Designing a minibinder for a Chengkuizengella iron-sulfur cluster biosynthesis family protein

How can a binder cover hydrophobic side chains that sit among charged ones? Burying the former is favorable, but stripping water from the latter is costly. This site on an iron-sulfur cluster biosynthesis family protein from Chengkuizengella poses that problem: a short helix carries valine and phenylalanine beside arginine and glutamate, with loops and strands nearby.

Target sequence: MQITITESAKNELMNKVNTDQYYIKLAHDAEGCGCIMSGVAQLWIVDEKDEFDLESNSEPFSILYDSRHEVFFEQEMKLDYIPNKKSFSLSSKQQIYNASMNLYKK

Starting binder, 70 residues: GPNAQLRALIQDAARRAGTEEEADRLLREIKDRMLRDHPILSEEIVLMAMGQQARPYPLLAYVVMLIHAQ

Modelled complex:
């Protein structure tokens, strides 16, 4: 999995997260969804890497993802930050996974 | 990877299925293949991913919902 982190997203993540101490994780969260076609991409701050977590190919730091949820994500995606919305965006050339994501401490 | 494989299988099913019965058979075959090829995936995860990728195809999206409701 390759994630292109834009300069805007890098700056916001480095401002909010000590990446020497914490991991950033791309999660697929279906909680609160009653529909099989739903589930949302989210960004989590996590203390540690779990058993099923893999590291994405991304710069300047890796983003964790759960190998059991890889089917929900394309191989190449872009993580951006939109300052006037104060939120992150995850997309590919084919689709928008989430146009407005917050960063959640887990 | 599993996302690209599922997308190709769903697109093929969308071209071939003209009825609910055909869609049901093709979608169950896709589910079984994904579970076989990717042992780490659960049935619920595969069905959720199928539902997401079937969204552009109303017949398939409806039938995925029916399969999941069972």
């Amino acid at each position: 999995m390759q994630i292109t982190i834009t300069e805007s997203a890098k700056n916001e993540l480095m401002n909010k997260v000590n990446t020497d101490q914490y991991y950033i994780k791309l999660a697929h969260d279906a909680e609160g969804c009653g529909c099989i076609m739903s589930g949302v991409a989210q960004l989590w701050i996590v203390d540690e890497k779990d058993e099923f977590d893999l590291e994405s190919n991304s710069e300047p730091f890796s983003i964790l993802y759960d190998s059991r949820h890889e089917v929900f994500f394309e191989q190449e995606m872009k993580l951006d930050y939109i300052p006037n919305k104060k939120s992150f965006s995850l997309s590919s050339k084919q689709q928008i996974y989430n146009a407005s994501m917050n960063l959640y401490k887990k | 990877g599993p996302n690209a494989q599922l997308r190709a299988l769903i697109q093929d099913a969308a071209r071939r299925a003209g009825t609910e019965e055909e869609a049901d058979r093709l979608l169950r075959e896709i589910k079984d293949r994904m579970l076989r090829d990717h042992p780490i995936l659960s049935e619920e995860i595969v069905l959720m991913a199928m539902g997401q990728q079937a969204r552009p195809y109303p017949l398939l999206a409806y039938v995925v919902m029916l399969i999941h409701a069972q």

All structures and binding changes here come from a computational model, and none was observed in an experiment. Each mutant is made from, and compared with, the best design so far, called the parent. Target residues are labelled as such, and all others belong to the binder.

1. In helix 3, Ala49 rests against target Val71 and Phe72, while Leu47 has no steady partner. What do Leu47Tyr and Ala49Lys do together? Prediction: They are expected to hurt greatly, and the parent stays. The model finds no reliable binding arrangement, plausibly because a long, charged lysine cannot replace a methyl group against hydrophobic side chains.

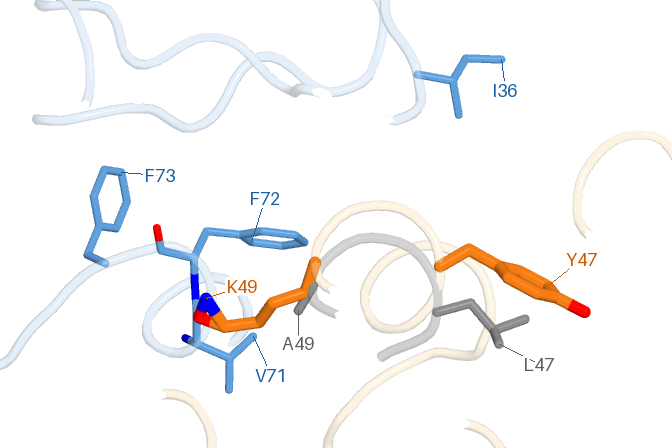
Ala49Lys and Leu47Tyr with target Ile36, Val71, Phe72 and Phe73, showing old side chains in gray, new ones in orange and target residues in blue. Dashes in these pictures mark polar contacts in a single prediction; the description keeps to bonds found in a majority of the models.

2. Arg7 in helix 1 grazes target Glu74 and Gln95, and loop residue Leu41 lies against target Arg68 and Val71. How does Arg7Tyr with Leu41Val fare? Prediction: The mutant underperforms in silico and is dropped. Tyr7 makes no steady contact, and Val41 only brushes target Arg68. Valine may be too short to reach target Val71, though losing Arg7 could also matter.

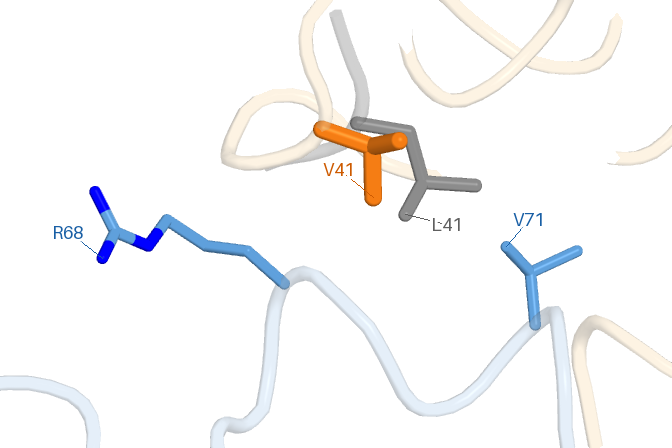
Leu41Val with target Arg68 and Val71.

3. Loop residue Ile40 contacts target Ser67 and Arg68, and Ala49 meets target Val71 and Phe72. What if both become aromatic, through Ile40Tyr and Ala49Phe? Prediction: This is expected to be a far weaker binder, so the parent remains. Its position on the target is uncertain. A ring probably overfills the space at 49, but Tyr40 may share the blame.

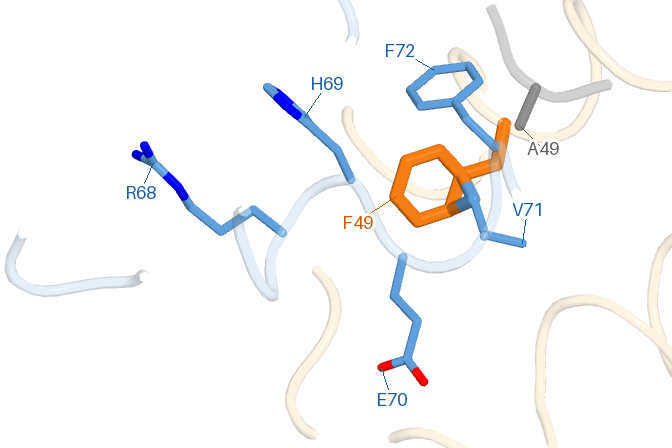
Ala49Phe with target residues Arg68 through Phe72.

4. Asn3 in helix 1 hydrogen-bonds to the backbone of target Val71 and touches target Phe73 and Glu74, while Arg7 skims target Glu74 and Gln95. What follows from Asn3Met with Arg7Gln? Prediction: The pair is predicted to destabilize the complex severely and is discarded. No dependable structure emerges. Methionine cannot reproduce the amide's hydrogen bond, a likely part of the cost.

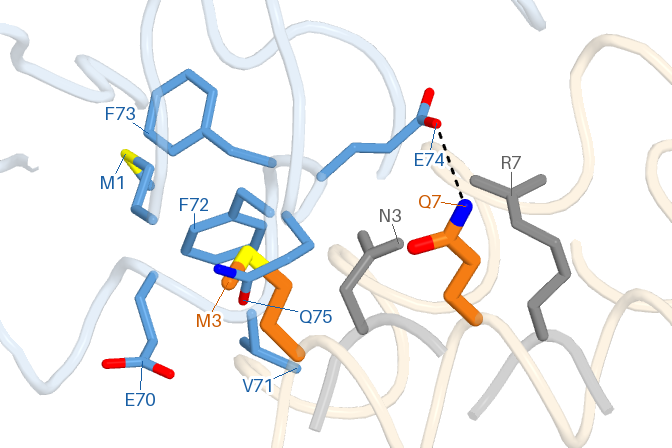
Asn3Met and Arg7Gln with target residues Glu70 through Gln75.

5. Pro2 in helix 1 sits against target Glu70 and Val71. What happens when Pro2Glu accompanies Asn3Met, next door at the hydrogen bond to target Val71? Prediction: The mutant is far inferior by the score and is not kept. It cannot be placed with confidence. Loss of Asn3 is again suspect, and target Glu70 may repel the new glutamate.

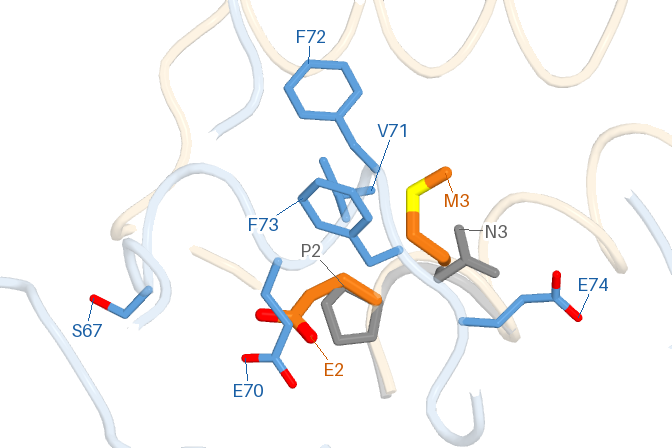
Asn3Met and Pro2Glu, overlaid on the parent's pose, with target residues Glu70 through Glu74.

6. Met34 in helix 2 lightly touches target Val71, and Ile40 leans on target Ser67 and Arg68. What is the effect of Met34Phe with Ile40Glu? Prediction: It underperforms badly in silico, leaving the parent in place. Glutamate could in principle pair with target Arg68, but no convincing complex results. Crowding at 34 or lost hydrophobic contact at 40 could be responsible.

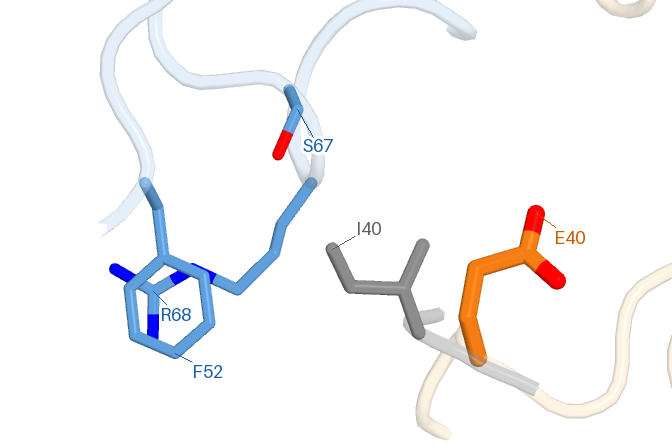
Ile40Glu with target Phe52, Ser67 and Arg68.

7. Gly51 in helix 3 just reaches target Met37, and Ala61 in helix 4 has no steady target contact. How do Gly51Phe and Ala61Ile change things? Prediction: They are predicted to stabilize the complex, and this mutant becomes the parent. Phe51 settles against target Met37, while Ile61 gains no partner. Aromatic rings pack well with methionine, making Phe51 the likelier contributor, although the substitutions are not separated.

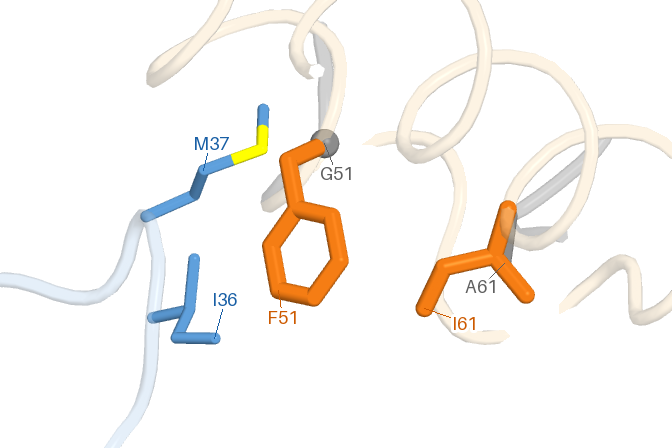
Gly51Phe and Ala61Ile with target Ile36 and Met37.

8. In this parent, Leu47 grazes target Met37. What does Leu47Tyr do alone? Prediction: It is about level by the score and is not adopted. Tyrosine makes fuller contact with target Met37, to no evident benefit. Its tolerance here points to Ala49Lys as the main problem in mutant 1.

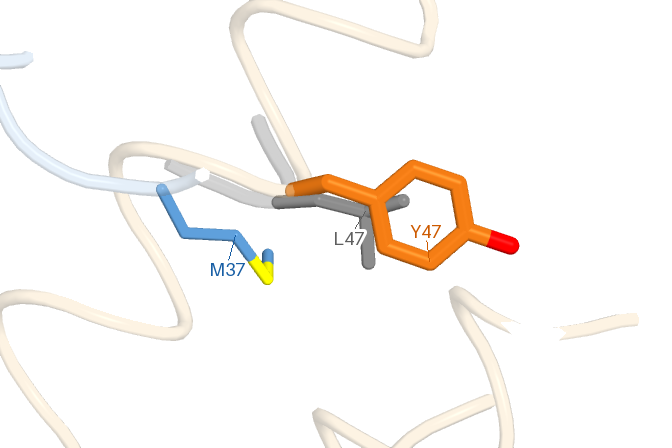
Leu47Tyr with target Met37.

9. What if Leu47Lys puts a charge in place of that same light contact with target Met37? Prediction: Modelled binding is essentially unchanged, and Leu47 stays. Lys47 has no steady partner, and Gln52 loses its packing against target Phe72. Since leucine, tyrosine and lysine fare alike, position 47 appears peripheral.

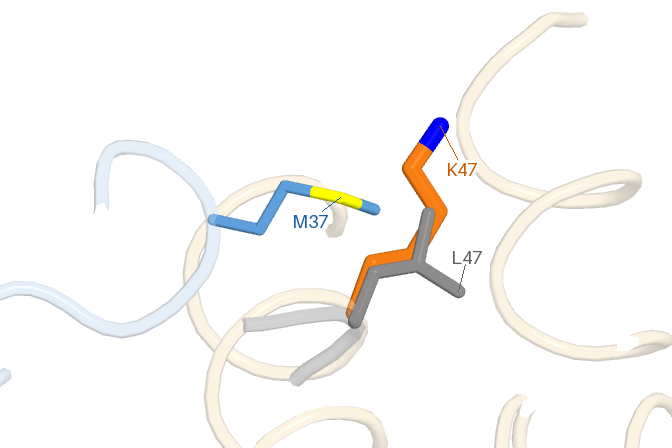
Leu47Lys with target Met37.

10. Ile45 in helix 3 contacts target His69 and Phe72, one turn from Ala49 on target Val71 and Phe72. How does Ile45Thr with Ala49Met compare? Prediction: A much weaker binder is expected, and the parent is retained. The binding geometry is unresolved. Threonine offers less hydrophobic surface, and methionine may be too large for position 49.

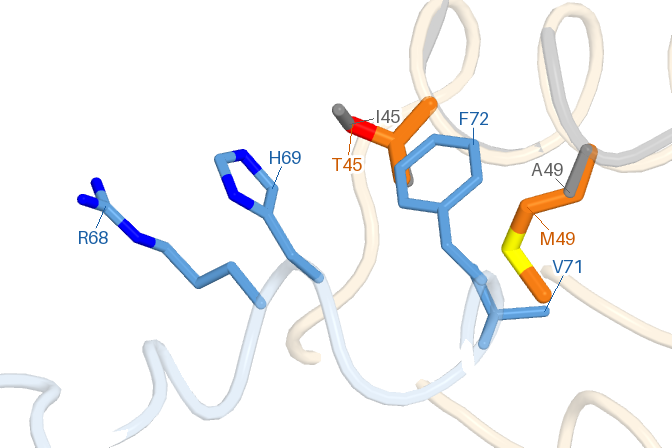
Ile45Thr and Ala49Met, overlaid on the parent's pose, with target His69, Val71 and Phe72.

11. Ile45 and Ala49 both touch target Phe72. What comes of offering it aromatic partners with Ile45Tyr and Ala49Phe? Prediction: The substitutions are expected to hurt severely and are set aside. The model settles on no trustworthy placement. Every larger residue at 49 has accompanied a steep decline, suggesting a tight space, though always alongside another substitution.

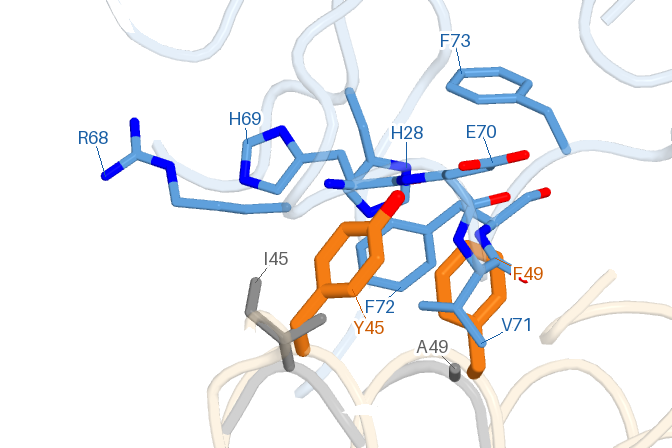
Ile45Tyr and Ala49Phe, overlaid on the parent's pose, with target His69, Val71 and Phe72.

12. Pro2 touches target Glu70 and Val71, and Ile45 touches target His69 and Phe72. What do Pro2Glu and Ile45Ser yield? Prediction: The result is far inferior by the score, so neither is kept. Its contacts cannot be assigned reliably. Serine may leave target Phe72 poorly covered, and Glu2 may meet a like charge.

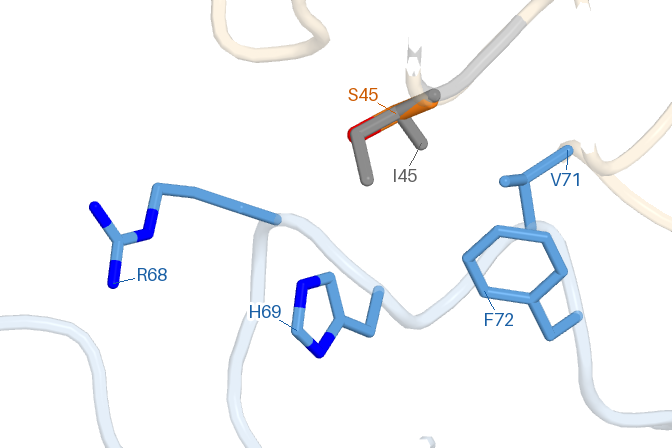
Ile45Ser, overlaid on the parent's pose, with target His69, Val71 and Phe72.

13. Gln52 in helix 3 lies against target Phe72. How does the shorter side chain of Gln52Thr fare? Prediction: It is predicted to destabilize the complex, and glutamine stays. Thr52 loses that contact and only skims target Met37. It probably lacks the reach, and its β-branching is also less suited to a helix.

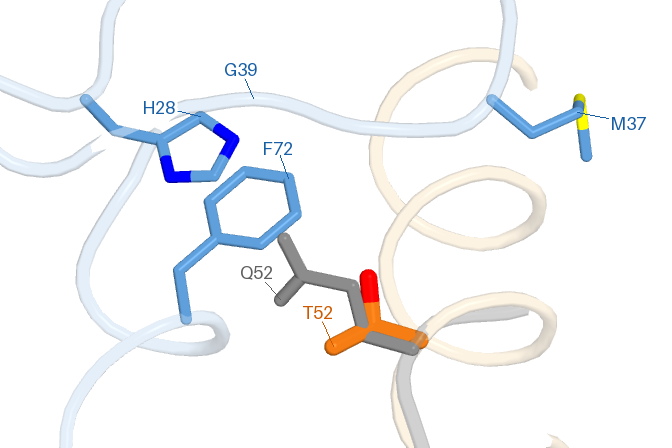
Gln52Thr with target His28, Met37, Gly39 and Phe72.

14. Met34 makes only glancing contact with target Val71. What does Met34Arg do? Prediction: This single substitution underperforms by a wide margin in silico and is rejected. No well-defined complex is found. The faint original contact does not explain so large an effect; arginine may bury a charge or disturb the binder's own packing.

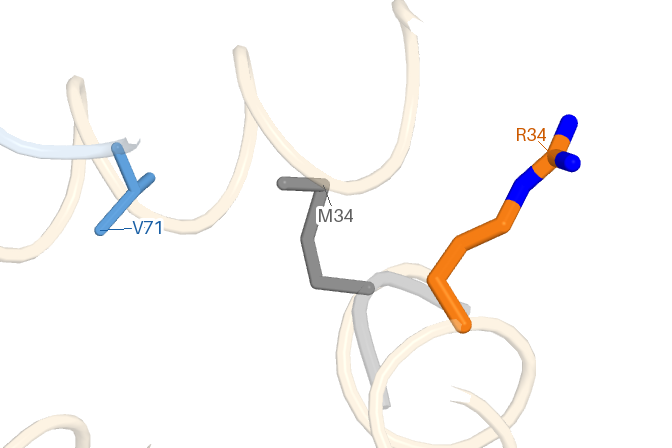
Met34Arg, overlaid on the parent's pose, with target Val71.

15. Asn3 hydrogen-bonds to the backbone of target Val71, and Met65 in helix 4 brushes target Met37. What results from Asn3Arg with Met65Gln? Prediction: The mutant is expected to be a far weaker binder and is dropped. Arg3 still touches target Val71, Phe73 and Glu74, but hydrogen-bonds to target Gln95 instead. Gln65 has no steady contact, while Ile67 now meets target Met37. The new contacts apparently cannot make up for losing the backbone bond, Met65, or both.

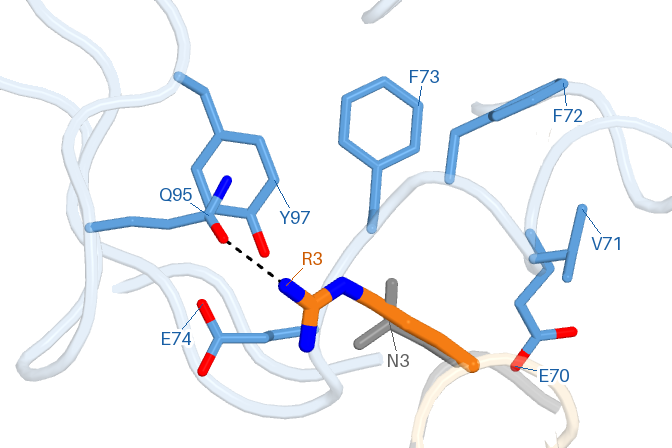
Asn3Arg with target Val71, Phe73, Glu74 and Gln95.

16. Leu41 rests on target Arg68 and Val71. What happens with the unbranched side chain of Leu41Met? Prediction: It outperforms the parent in silico and replaces it. Met41 keeps only the contact with target Val71, and Ile40 no longer packs against target Ser67. These contacts do not explain the gain, though flexible methionine may fit the valine more comfortably.

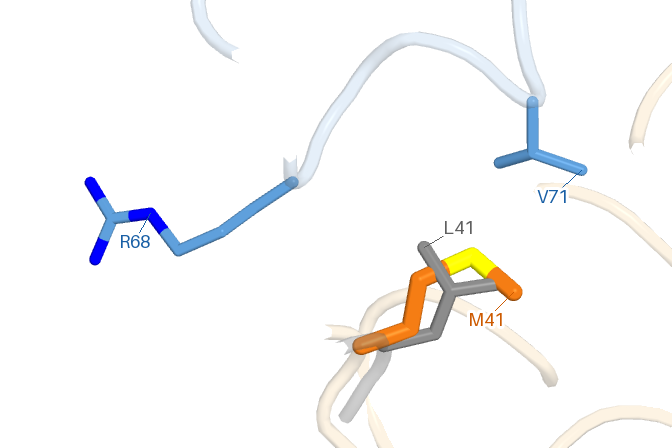
Leu41Met with target Arg68 and Val71.

17. Gln53 in helix 3 grazes target Val71, and Ile61 has no steady partner. What do Gln53Leu and the reversion Ile61Ala do? Prediction: Together they are expected to help, and both enter the parent. Neither new residue contacts the target steadily, but Gln52 gains a hydrogen bond to the backbone of target Phe72. The benefit may be indirect, through the seating of helix 3, and cannot be assigned to either substitution.

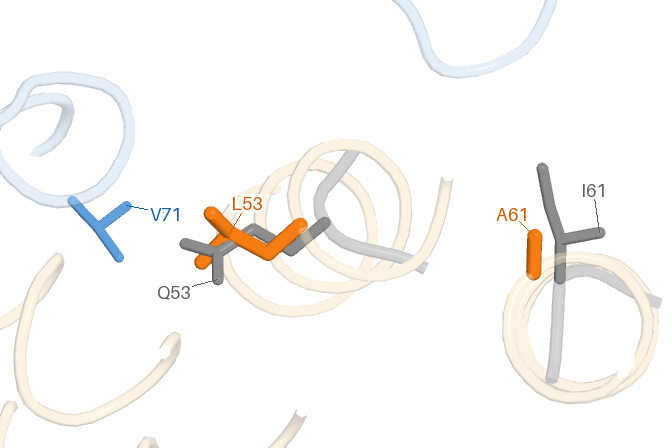
Gln53Leu and Ile61Ala with target Val71.

18. Met41 contacts target Val71, and His68 in helix 4 now contacts target Met37. How does Met41Trp with His68Ala fare? Prediction: It is predicted to destabilize the complex greatly, and the parent stands. Trp41 hydrogen-bonds to the backbone of target Ser67 and touches target Arg68 and Val71, while Ala68 and Met65 meet target Met37. However, Asn3 loses its packing against target Val71, and Gln52 loses its backbone bond. The bulky ring may shift the binder, though removing histidine could contribute.

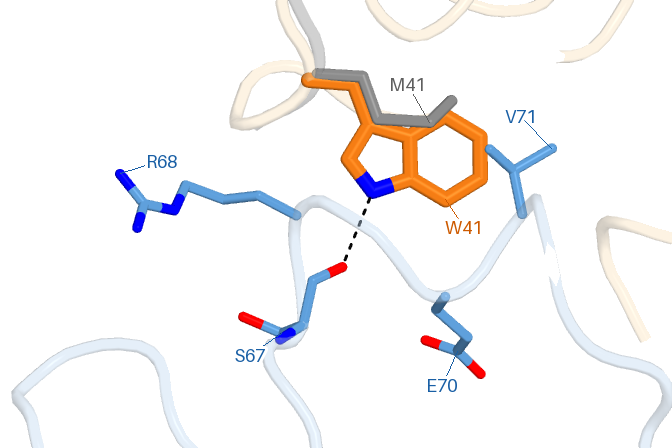
Met41Trp with target Ser67, Arg68, Glu70 and Val71.

19. Met48 in helix 3 lies against target Ala30 and Phe72, and Asn3 holds the backbone of target Val71. What follows from Asn3Met with Met48Tyr? Prediction: The mutant is far inferior by the score and is discarded. Its bound arrangement is in doubt. Asn3Met has fared poorly in each pairing, so little can be inferred about Tyr48.

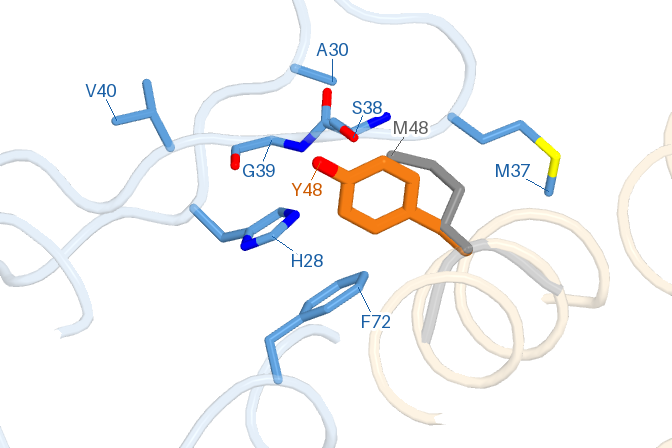
Met48Tyr, overlaid on the parent's pose, with target His28, Ala30, Met37 and Phe72.

The best design overall is mutant 17, which differs from the start by Leu41Met, Gly51Phe and Gln53Leu. It is expected to be a far stronger binder than the starting design, and its interface is modelled with confidence.

Final sequence: GPNAQLRALIQDAARRAGTEEEADRLLREIKDRMLRDHPIMSEEIVLMAMFQLARPYPLLAYVVMLIHAQ

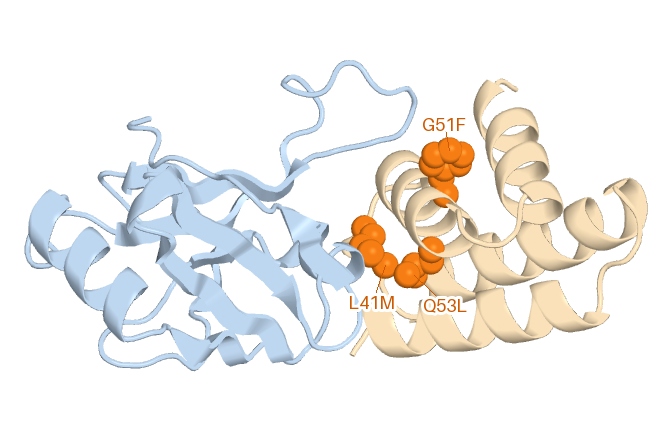
The whole final complex, with the target in pale blue, the binder in pale orange and the side chains that differ from the start as orange spheres.

The predictions favor a close hydrophobic fit around target Val71 and Phe72. That means a small residue at 49, flexible methionine at 41, and nonpolar support from Pro2, Leu6, Ile45 and Met48. At the edges, Ile40 covers target Phe52 and Arg68, while Phe51 and His68 meet target Met37. They also favor amides that reach the target's backbone: Asn3 to target Val71 and Gln52 to target Phe72. Position 47 tolerates varied chemistry.

Single substitutions argue against arginine at 34 and threonine at 52. With less certainty, paired ones argue against replacing Asn3, Ile40 or Ile45, enlarging Ala49, placing glutamate at 2, or putting valine or tryptophan at 41. In these models, extra contacts appear to count for less than preserving the central fit and its backbone hydrogen bonds.